# Antibody Design Against a DUF2442 Domain-Containing Protein from Cytophagales

How can an antibody grip a surface that mixes exposed aromatic rings with many acidic side chains? Greasy contact must cover the rings, while positive charge and hydrogen bonds must answer the acids. That is the problem posed by this target, a DUF2442 domain-containing protein from Cytophagales. Structures and outcomes here are all computed, not measured: each effect on binding is a call based on how a structure prediction model scored the interface.

Target sequence: MHAIIDIIHIEPFKLTLKFESGEIRNVDLQKKLIEWGENPKSKFADLKEPKNFLKVKIDPEFQSLVWDNGIDLCPDFLFELGI

Starting antibody, heavy chain (HC) and light chain (LC) variable domains: VH: EVQLQQSGAELVRAGSSVKMSCKASGYTFTDYVMNWVKQRPGQGLEWIGYISPKSGRIKYNEKFKGKTTLTVDKSSSTAYMQLRSLTSEDSAVYFCARSKIRPKLLSLEYWGQGTTLTVSS VL: DISMTQGTSSLSARLGDRVTISCRASQDIGLSLNWYQQKPDGTVSLLIYYANKLHSGVPSRFSGSGSGTDYSLTISTLEQEDIATYFCQQVVMAPTTFGGGTKLEIK

Predicted starting complex, target first:
Amino acid sequence: MHAIIDIIHIEPFKLTLKFESGEIRNVDLQKKLIEWGENPKSKFADLKEPKNFLKVKIDPEFQSLVWDNGIDLCPDFLFELGI
Amino acid sequence: EVQLQQSGAELVRAGSSVKMSCKASGYTFTDYVMNWVKQRPGQGLEWIGYISPKSGRIKYNEKFKGKTTLTVDKSSSTAYMQLRSLTSEDSAVYFCARSKIRPKLLSLEYWGQGTTLTVSS
Amino acid sequence: DISMTQGTSSLSARLGDRVTISCRASQDIGLSLNWYQQKPDGTVSLLIYYANKLHSGVPSRFSGSGSGTDYSLTISTLEQEDIATYFCQQVVMAPTTFGGGTKLEIK
Repeated sequence: MHAIIDIIHIEPFKLTLKFESGEIRNVDLQKKLIEWGENPKSKFADLKEPKNFLKVKIDPEFQSLVWDNGIDLCPDFLFELGI
Repeated sequence: EVQLQQSGAELVRAGSSVKMSCKASGYTFTDYVMNWVKQRPGQGLEWIGYISPKSGRIKYNEKFKGKTTLTVDKSSSTAYMQLRSLTSEDSAVYFCARSKIRPKLLSLEYWGQGTTLTVSS
Repeated sequence: DISMTQGTSSLSARLGDRVTISCRASQDIGLSLNWYQQKPDGTVSLLIYYANKLHSGVPSRFSGSGSGTDYSLTISTLEQEDIATYFCQQVVMAPTTFGGGTKLEIK
């Protein structure tokens, strides 16, 4: 299980994340946002706007990534997607 | 030993409301999140939502928003789920299930025995 | 929402057989998949989390595998107590969703 403790770098649509284990991973979400945001009514479609994507935060209670529109991604998924 | 003891079976009339309980023991209630899951006869499992006893934060599956209200009583280590405006589609077994706060939950480690709800016309 | 499909709703096998139960996600879920066992009396237990990690107290005859969209639960040597319905669950995002279940019977 991989808790996120820091967002080191953010750019559309990439993140550099530090995990509680001390590991640092680079996560590219561009393909996932295209796939998950195919429906324009999907909240993931909103994150294709760079200004919305950049408003990501670490949830202090769950140590996951959250966006203003309520999207909340599992840290284990992000860890596995990253390199 | 972790235990989640759910309230007994309910037989209720359509249009009414019901509130069922899930009493937790064997662990620190506020260190974990309480989830609720619906299982209709012969069908799969549907996640209803969770409540964090620590923060009071709630997340609903949109399908159940407006139908359900989740609450906790920290002093009795008990989680509650209220279902309103009952129809026959609400007849099901309802489970409470514990998950971790960190990292993000949704792995349902321990389950209650289930509460059977039957809604009559 | 991510949908989960278990293509086989019912499966019969003999004691001692190797049994494999399949689960497919509608999108890549990156190993964020759990397996649950529901016994005939209705009791539900977590078996596997993160696609291939055994939950505490689960017998080693259970294992999980897969990646991307395709996942499997394997029972290496089927025992009488393994009569149950098995569900997969994606835990990438809310709403977390379950497969329709696979009922395992001993023939």

Residues are numbered sequentially along each chain shown. On the target, Phe62 lies in a loop beside Glu61, close to Asp59 and Gln63. HC covers this region, with its CDR-H3 also reaching Met1 and Asp72. LC faces the helical residues Lys32, Trp36, Phe77 and Glu80. Each mutant below is built on the working design, the best so far, and replaces it only if it ranks better.

1. What happens when CDR-H2 takes HC p.Ser52Phe and HC p.Arg57Gln together? The mutant ranks far worse, and the working design stays. There, Ser52 hydrogen-bonds to target Glu61, while Arg57 forms salt bridges with Asp59 and Glu61 and lies against Phe62. The model finds no placement of the mutant it trusts, so the new contacts cannot be read. One likely factor is that phenylalanine's side chain cannot replace serine's hydrogen bond, though the pair is not separated.

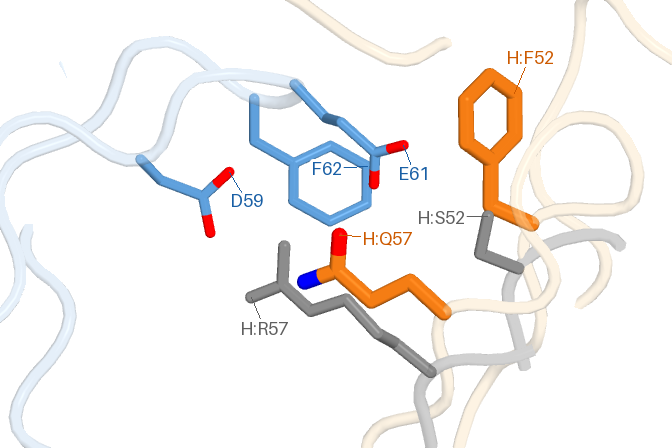
HC p.Ser52Phe and p.Arg57Gln near target Asp59, Glu61 and Phe62, with old side chains gray, new ones orange and target residues blue. Only one of the repeated predictions is pictured each time, with dashes for its possible hydrogen bonds; the text goes by what most predictions agree on, which may be fewer bonds.

2. Can smaller, greasy side chains serve in HC p.Tyr50Ile (CDR-H2) and HC p.Arg102Val (CDR-H3)? By the score this mutant is far inferior, so neither substitution is kept. Tyr50 normally rests on target Phe62, and Arg102 on Gln63. No reliable pose emerges for the replacements. Isoleucine has no aromatic ring to offer Phe62, which may contribute, but the effects of the two changes remain entangled.

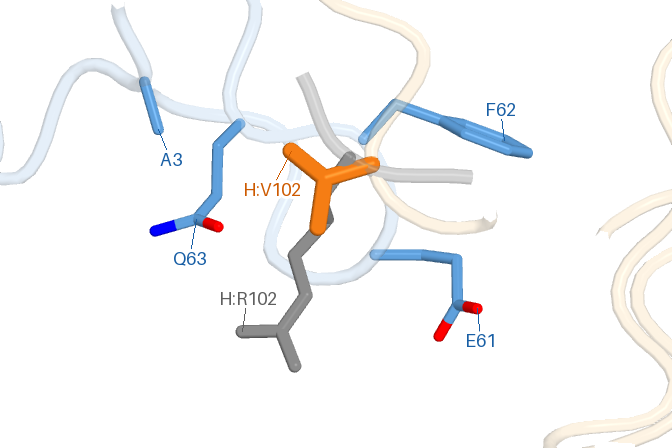
HC p.Arg102Val with target Ala3, Glu61, Phe62 and Gln63.

3. What if CDR-H2 gains an acid and loses a base, through HC p.Ser55Asp and HC p.Arg57Gly? The modelled interaction gets far weaker, and the working design is unchanged. Ser55 hydrogen-bonds to target Glu61; Arg57 pairs with Asp59 and Glu61 and covers Phe62. The mutant's own contacts are too uncertain to describe. A plausible reason is repulsion, since Asp55 would bring negative charge towards Glu61.

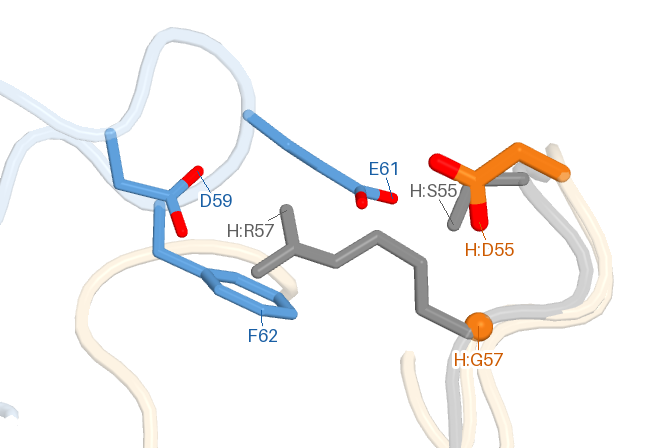
HC p.Ser55Asp and p.Arg57Gly, laid onto the earlier design's pose, with target Asp59, Glu61 and Phe62.

4. Does CDR-L1 accept more polar side chains, in LC p.Gly30Asp and LC p.Ser32Asn? The mutant is predicted to bind far more weakly and is set aside. Gly30 only grazes target Phe77 and Glu80, whereas the Ser32 side chain hydrogen-bonds to the backbone of Phe77. Where the new side chains settle is unclear. Asp30 may suffer from its likeness in charge to Glu80, but the data cannot assign the loss to either substitution.

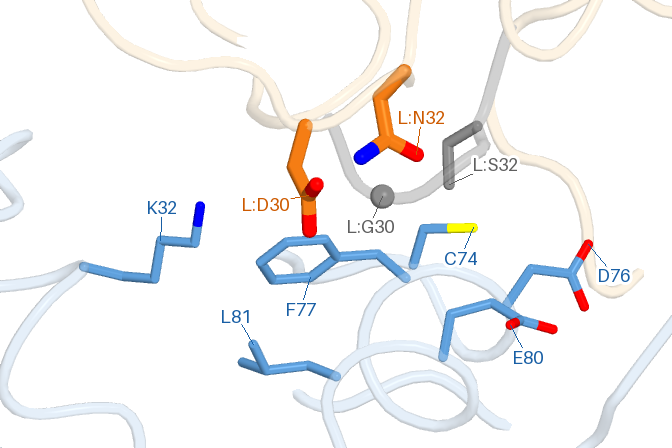
LC p.Gly30Asp and p.Ser32Asn with target Lys32, Cys74, Asp76, Phe77, Glu80 and Leu81.

5. Would a large ring at the same CDR-L1 position do better, with LC p.Gly30Phe joined by LC p.Val91Ile in CDR-L3? This mutant ranks worse, so the working design holds. Phe30 does gain contact with target Lys32, Phe77, Glu80 and Leu81, while Ile91 skims Cys74 just as valine did. Elsewhere, LC Leu31 leaves Glu80, and HC Lys104 loses its packing against Ser64 and Asp72. Perhaps the bulk of phenylalanine disturbs its neighbours; added contact alone is evidently not enough.

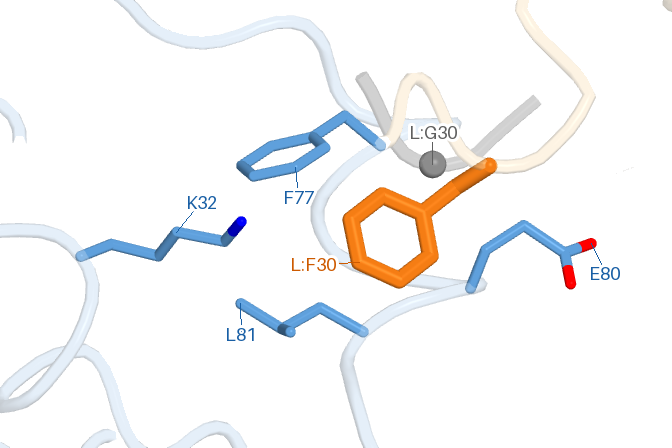
LC p.Gly30Phe with target Lys32, Phe77, Glu80 and Leu81.

6. Can the heavy chain drop one positive charge and add another, through HC p.Arg57Gly and HC p.Leu105Arg? The score barely moves, and the working design is retained. Gly57 has no steady contact, so the salt bridges to target Asp59 and Glu61 and the cover over Phe62 disappear. Arg105, in CDR-H3, lightly meets Met1 and Asp76, where leucine had no lasting contact. Lys104 also gives up packing on Ser64 and Asp72. The new charge near Asp76 may partly compensate, but no mutant tests this alone.

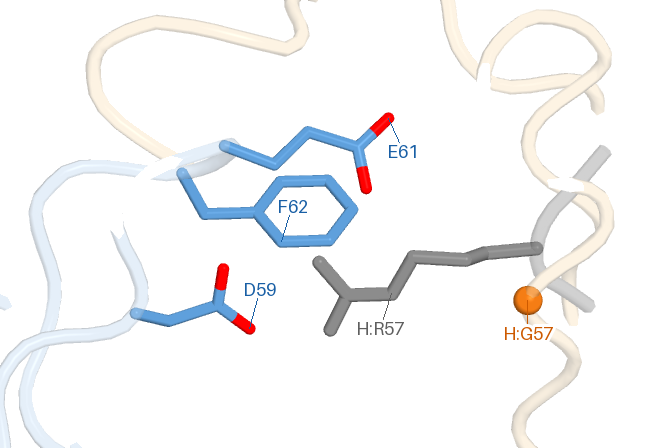
HC p.Arg57Gly with target Asp59, Glu61 and Phe62.

7. What do HC p.Ser55Asn in CDR-H2 and LC p.Asp28Gly in CDR-L1 do together? They rank far worse, leaving the working design in place. Ser55 hydrogen-bonds to target Glu61, and LC Asp28 forms a salt bridge with Lys32. The model offers no dependable view of the mutant interface. Glycine has no side chain with which to hold Lys32, a probable cost, although Asn55 could also be responsible.

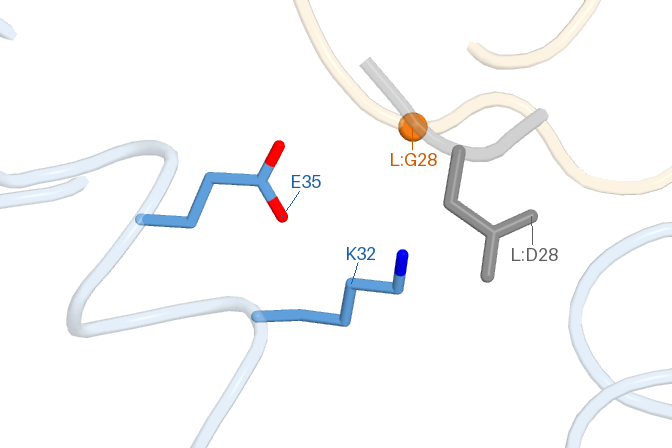
LC p.Asp28Gly with target Lys32 and Glu35.

8. Is a slight trim in CDR-H3, HC p.Ile101Val, tolerated alongside a new charge in CDR-L1, LC p.Ile29Arg? The mutant scores about level with the working design, which therefore stays. Val101 keeps isoleucine's contacts with target Glu61 and Phe62, and Arg29 merely brushes Trp36 and Phe77. HC Arg102 gains a hydrogen bond to Gln63 and Lys104 reaches Met1, but Lys104 loses its backbone-to-backbone bond with Phe62 and its contact with Ser64, and Pro103 leaves His2. Valine's similar greasy character may explain why position 101 keeps its role.

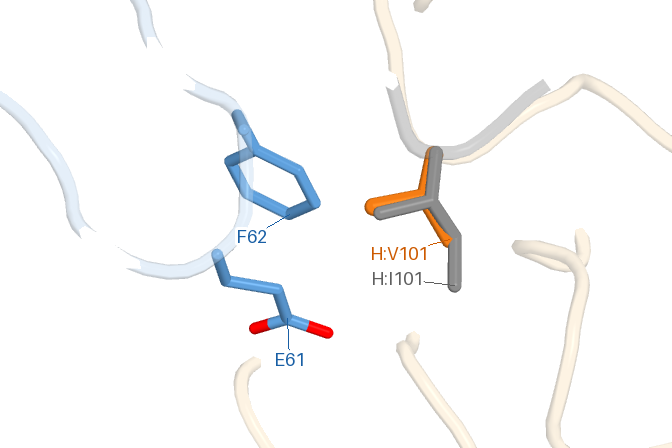
HC p.Ile101Val with target Glu61 and Phe62.

9. How does the interface respond to HC p.Val33Asn in CDR-H1 and LC p.Val92Ala in CDR-L3? The mutant is far inferior by the score and is not carried forward. HC Val33 sits against target Phe62; LC Val92 touches Phe77 and shares a backbone-to-backbone hydrogen bond with Cys74. The replacement contacts cannot be modelled with confidence. Polar asparagine is probably a poorer neighbour for Phe62 than valine, but the smaller Ala92 may matter too.

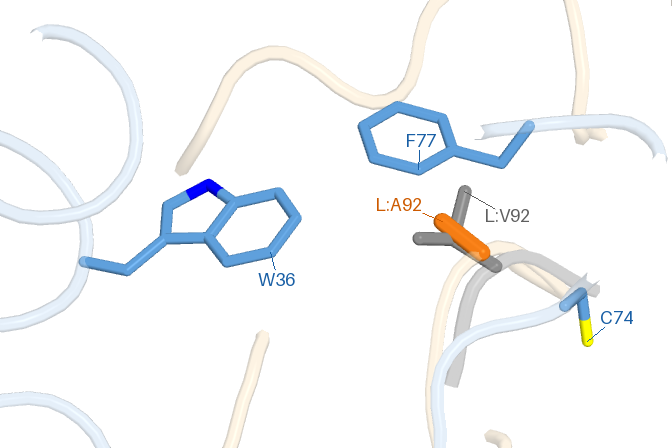
LC p.Val92Ala with target Trp36, Cys74 and Phe77.

10. Can an aromatic ring replace a key base, in HC p.Lys104Tyr, while LC p.Met93Gln makes CDR-L3 more polar? The predicted binding is far weaker, and the working design remains. Lys104, in CDR-H3, forms a salt bridge with target Asp72, bonds backbone to backbone with Phe62 and packs there and on Ser64. LC Met93 covers Trp36 and Phe44. The mutant lacks a trustworthy pose. Tyrosine brings no positive charge for Asp72, a likely but unisolated part of the loss.

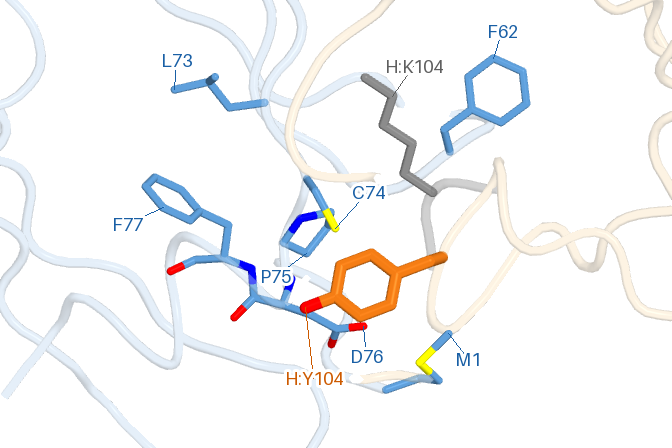
HC p.Lys104Tyr, laid onto the earlier design's pose, with target Met1, Phe62, Leu73, Cys74, Pro75, Asp76 and Phe77.

11. Do two greasier side chains, LC p.Ser32Leu and LC p.Met93Phe, suit the light chain's side of the site? The mutant ranks worse, so the working design is kept. Leu32 loses serine's hydrogen bond to the Phe77 backbone and finds no steady contact, while Phe93 touches target Phe44 but no longer Trp36. HC Arg102 gains a hydrogen bond to Gln63; Lys104 loses its backbone bond with Phe62 and its contact with Ser64, and Pro103 leaves Ala3. Leucine appears to give up polarity without gaining greasy contact in exchange.

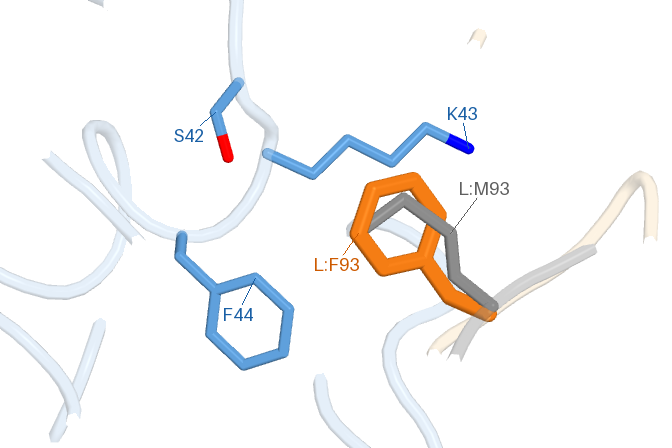
LC p.Met93Phe with target Ser42, Lys43 and Phe44, the old binder laid onto the new pose.

12. What if HC p.Lys104His alters CDR-H3 while LC p.Val92Pro alters CDR-L3? This mutant ranks far worse and goes no further. Lys104 supplies the salt bridge to target Asp72 and a backbone bond to Phe62; LC Val92 bonds through its backbone to Cys74 and packs on Phe77. What replaces these contacts is unresolved. Histidine is mostly uncharged at neutral pH and so may answer Asp72 poorly, though proline could be equally to blame.

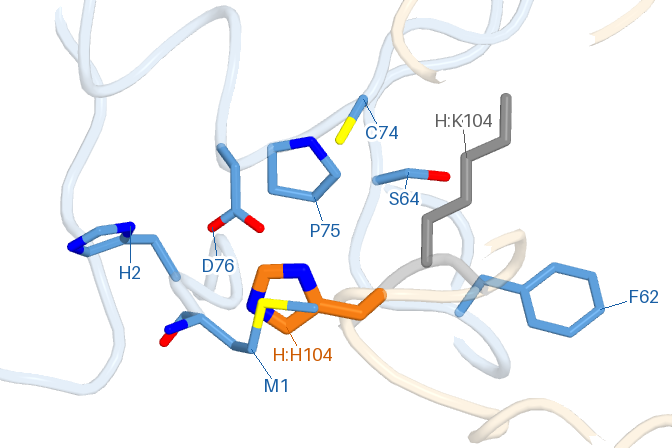
HC p.Lys104His, laid onto the earlier design's pose, with target Met1, His2, Phe62, Ser64, Cys74, Pro75 and Asp76.

13. Can each chain accept a new acid, HC p.Pro103Glu in CDR-H3 and LC p.Gln27Glu in CDR-L1? The modelled interaction gets weaker, and the working design stands. Glu103 keeps proline's contact with target Met1 but loses His2, Ala3 and Pro75. Glu27 still hydrogen-bonds to and packs against Trp36, yet now lies near Glu35. HC Lys104 also loses its backbone bond with Phe62 and its packing on Ser64 and Asp72. Repulsion between Glu27 and Glu35 is one probable cost.

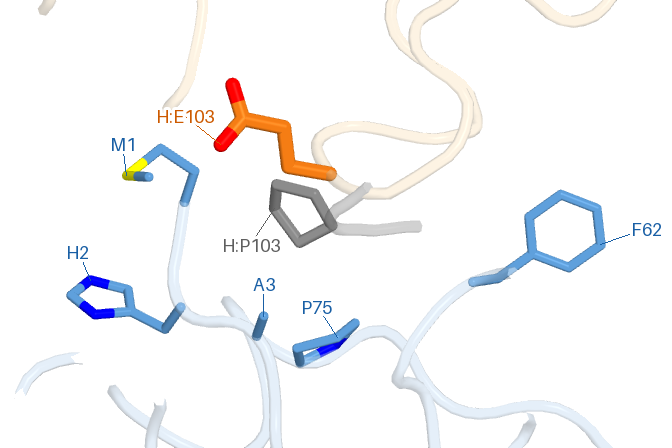
HC p.Pro103Glu with target Met1, His2, Ala3, Phe62 and Pro75.

14. Does a broad aromatic side chain work at that CDR-L1 position, in LC p.Gln27Trp with LC p.Val91Met? The mutant ranks roughly equal, which is not enough to displace the working design. Trp27 gives up glutamine's hydrogen bond to target Trp36 but packs on both Trp36 and Glu35; Met91 just brushes Cys74, as valine did. HC Lys100 gains Met1, while Val33 leaves Phe62 and Lys104 loses packing on Ser64 and Asp72. Aromatic contact with Trp36 may offset the missing hydrogen bond.

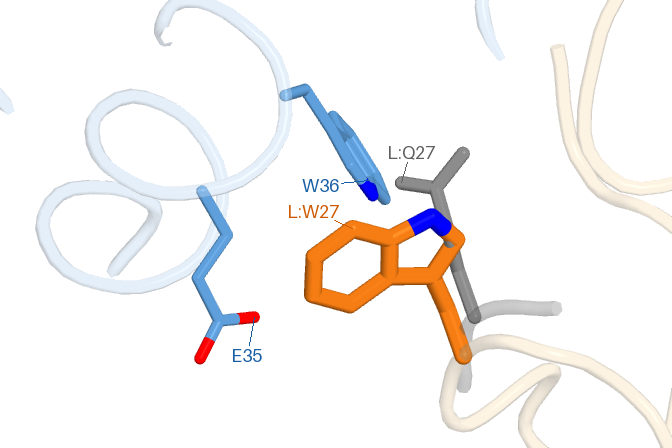
LC p.Gln27Trp with target Glu35 and Trp36.

15. What do two neighbouring isoleucines in CDR-L1, LC p.Leu31Ile and LC p.Ser32Ile, achieve? This mutant ranks better and becomes the working design. Ile31 keeps leucine's contact with target Glu80. Ile32 trades serine's hydrogen bond to the Phe77 backbone for packing on Asp76 and Phe77. LC Tyr50 gains a hydrogen bond to Asp76, HC Ser52 meets Phe62 and HC Lys100 meets Met1; in return, HC Val33 leaves Phe62, Pro103 leaves His2 and Lys104 leaves Ser64. Greasy contact with Phe77, which Leu32 did not achieve, may explain part of the gain.

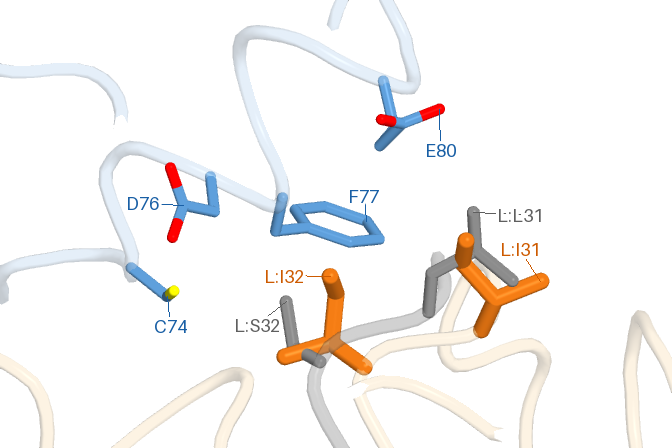
LC p.Leu31Ile and p.Ser32Ile with target Cys74, Asp76, Phe77 and Glu80.

16. Can shorter and more polar side chains replace their CDR-L1 predecessors in LC p.Gln27Asn and LC p.Ile29Asn? The mutant is predicted to bind more weakly, so both isoleucines stay in a working design that is otherwise unaltered. Asn27 packs on target Glu35 and Trp36 but lacks glutamine's hydrogen bond to Trp36. Asn29 only skims Phe77, as isoleucine did. HC Arg102 gains a hydrogen bond to Gln63, and HC Ser52 loses Phe62. Asparagine may simply be too small to compensate as tryptophan could.

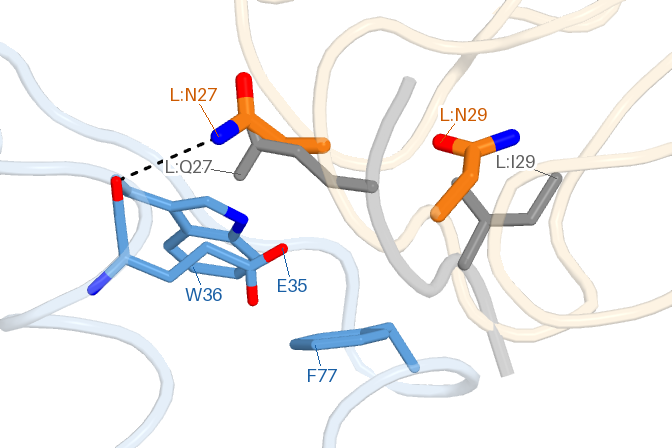
LC p.Gln27Asn and p.Ile29Asn with target Glu35, Trp36 and Phe77.

17. How do HC p.Ser55Asp in CDR-H2 and HC p.Arg102Tyr in CDR-H3 fare on the updated background? They rank far worse, and the working design is untouched. Ser55 hydrogen-bonds to target Glu61, and Arg102 packs on Gln63. Again the model gives no pose firm enough to interpret. Negative charge placed near Glu61 is a reasonable suspect, but the loss of Arg102 is not tested separately.

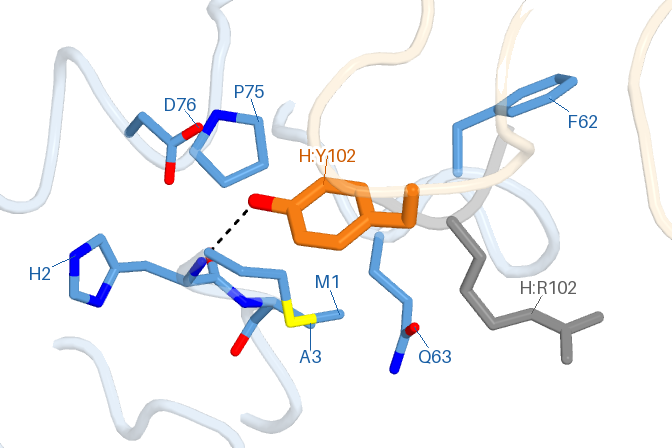
HC p.Arg102Tyr with target Met1, His2, Ala3, Phe62, Gln63, Pro75 and Asp76.

18. What follows from two conservative changes, HC p.Lys54Arg in CDR-H2 and HC p.Ile101Met in CDR-H3? The mutant is superior by the score and becomes the working design. Arg54 grazes target Glu61 much as lysine did. Met101 still packs on Phe62 but leaves Glu61. The Arg102 side chain gains a hydrogen bond to the backbone of Pro60, while LC Ile31 loses its contact with Glu80. Methionine's flexible, greasy chain may suit Phe62, though the credit cannot be divided between the two substitutions.

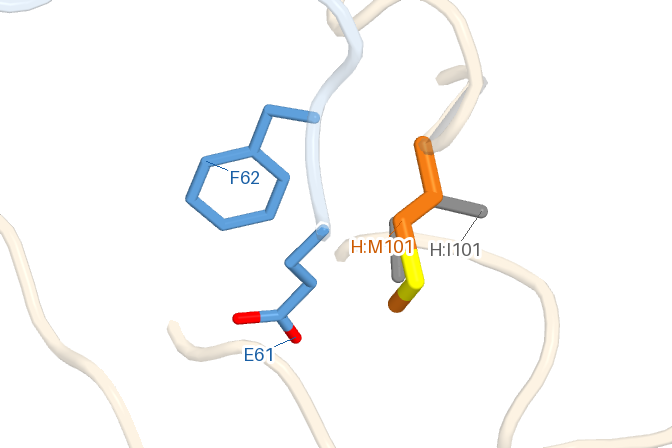
HC p.Ile101Met with target Glu61 and Phe62.

Which design is best overall? It is this last mutant, carrying HC p.Lys54Arg and p.Ile101Met with LC p.Leu31Ile and p.Ser32Ile. It ranks far better than the starting antibody, and its interface is modelled with confidence. Whether it binds in reality is unknown.

Final antibody, HC and LC variable domains: VH: EVQLQQSGAELVRAGSSVKMSCKASGYTFTDYVMNWVKQRPGQGLEWIGYISPRSGRIKYNEKFKGKTTLTVDKSSSTAYMQLRSLTSEDSAVYFCARSKMRPKLLSLEYWGQGTTLTVSS VL: DISMTQGTSSLSARLGDRVTISCRASQDIGIILNWYQQKPDGTVSLLIYYANKLHSGVPSRFSGSGSGTDYSLTISTLEQEDIATYFCQQVVMAPTTFGGGTKLEIK

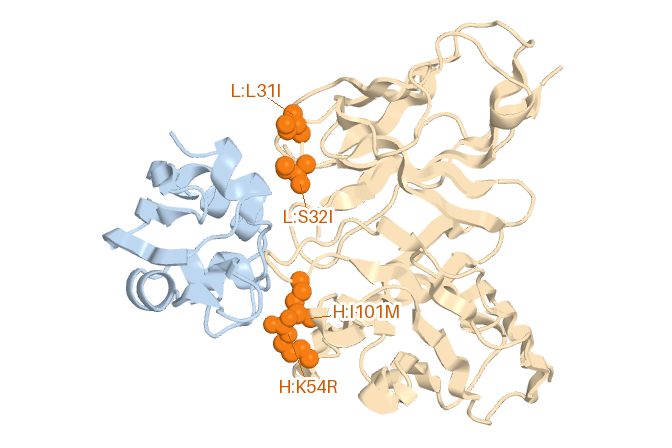
The whole final complex, with the target pale blue, the binder pale orange and the side chains that differ from the start shown as orange spheres.

What does this target want from a binder? Around Phe62, the predictions favor greasy or aromatic cover from HC Tyr50 and Met101. Beside it, small, uncharged Ser52 and Ser55 hydrogen-bond to Glu61; both mutants with Asp55 rank far worse, as does the one with Asn55, always with a second change present. Positive charge suits the acids: HC Lys104 pairs with Asp72, and both mutants that replace it fall far behind. HC Arg57 pairs with Asp59 and Glu61, yet its loss is tolerated when Arg105 is added, so it looks helpful rather than proven essential. HC Arg102 is also best kept, and Pro103 suits the patch around Met1.

On the light chain, position 32 favors isoleucine against Phe77 over serine, while the mutants with asparagine or leucine there do worse. Position 27 should reach Trp36 by hydrogen bond or aromatic contact, without an acid near Glu35. Asp28 offers Lys32 its opposite charge, and Val92 and Met93 supply greasy contact to Phe77, Trp36 and Phe44. The predictions advise against new acids near Glu61 or Glu35, and against bulk at LC Gly30. Because every mutant carries two substitutions, these remain leanings to test one change at a time.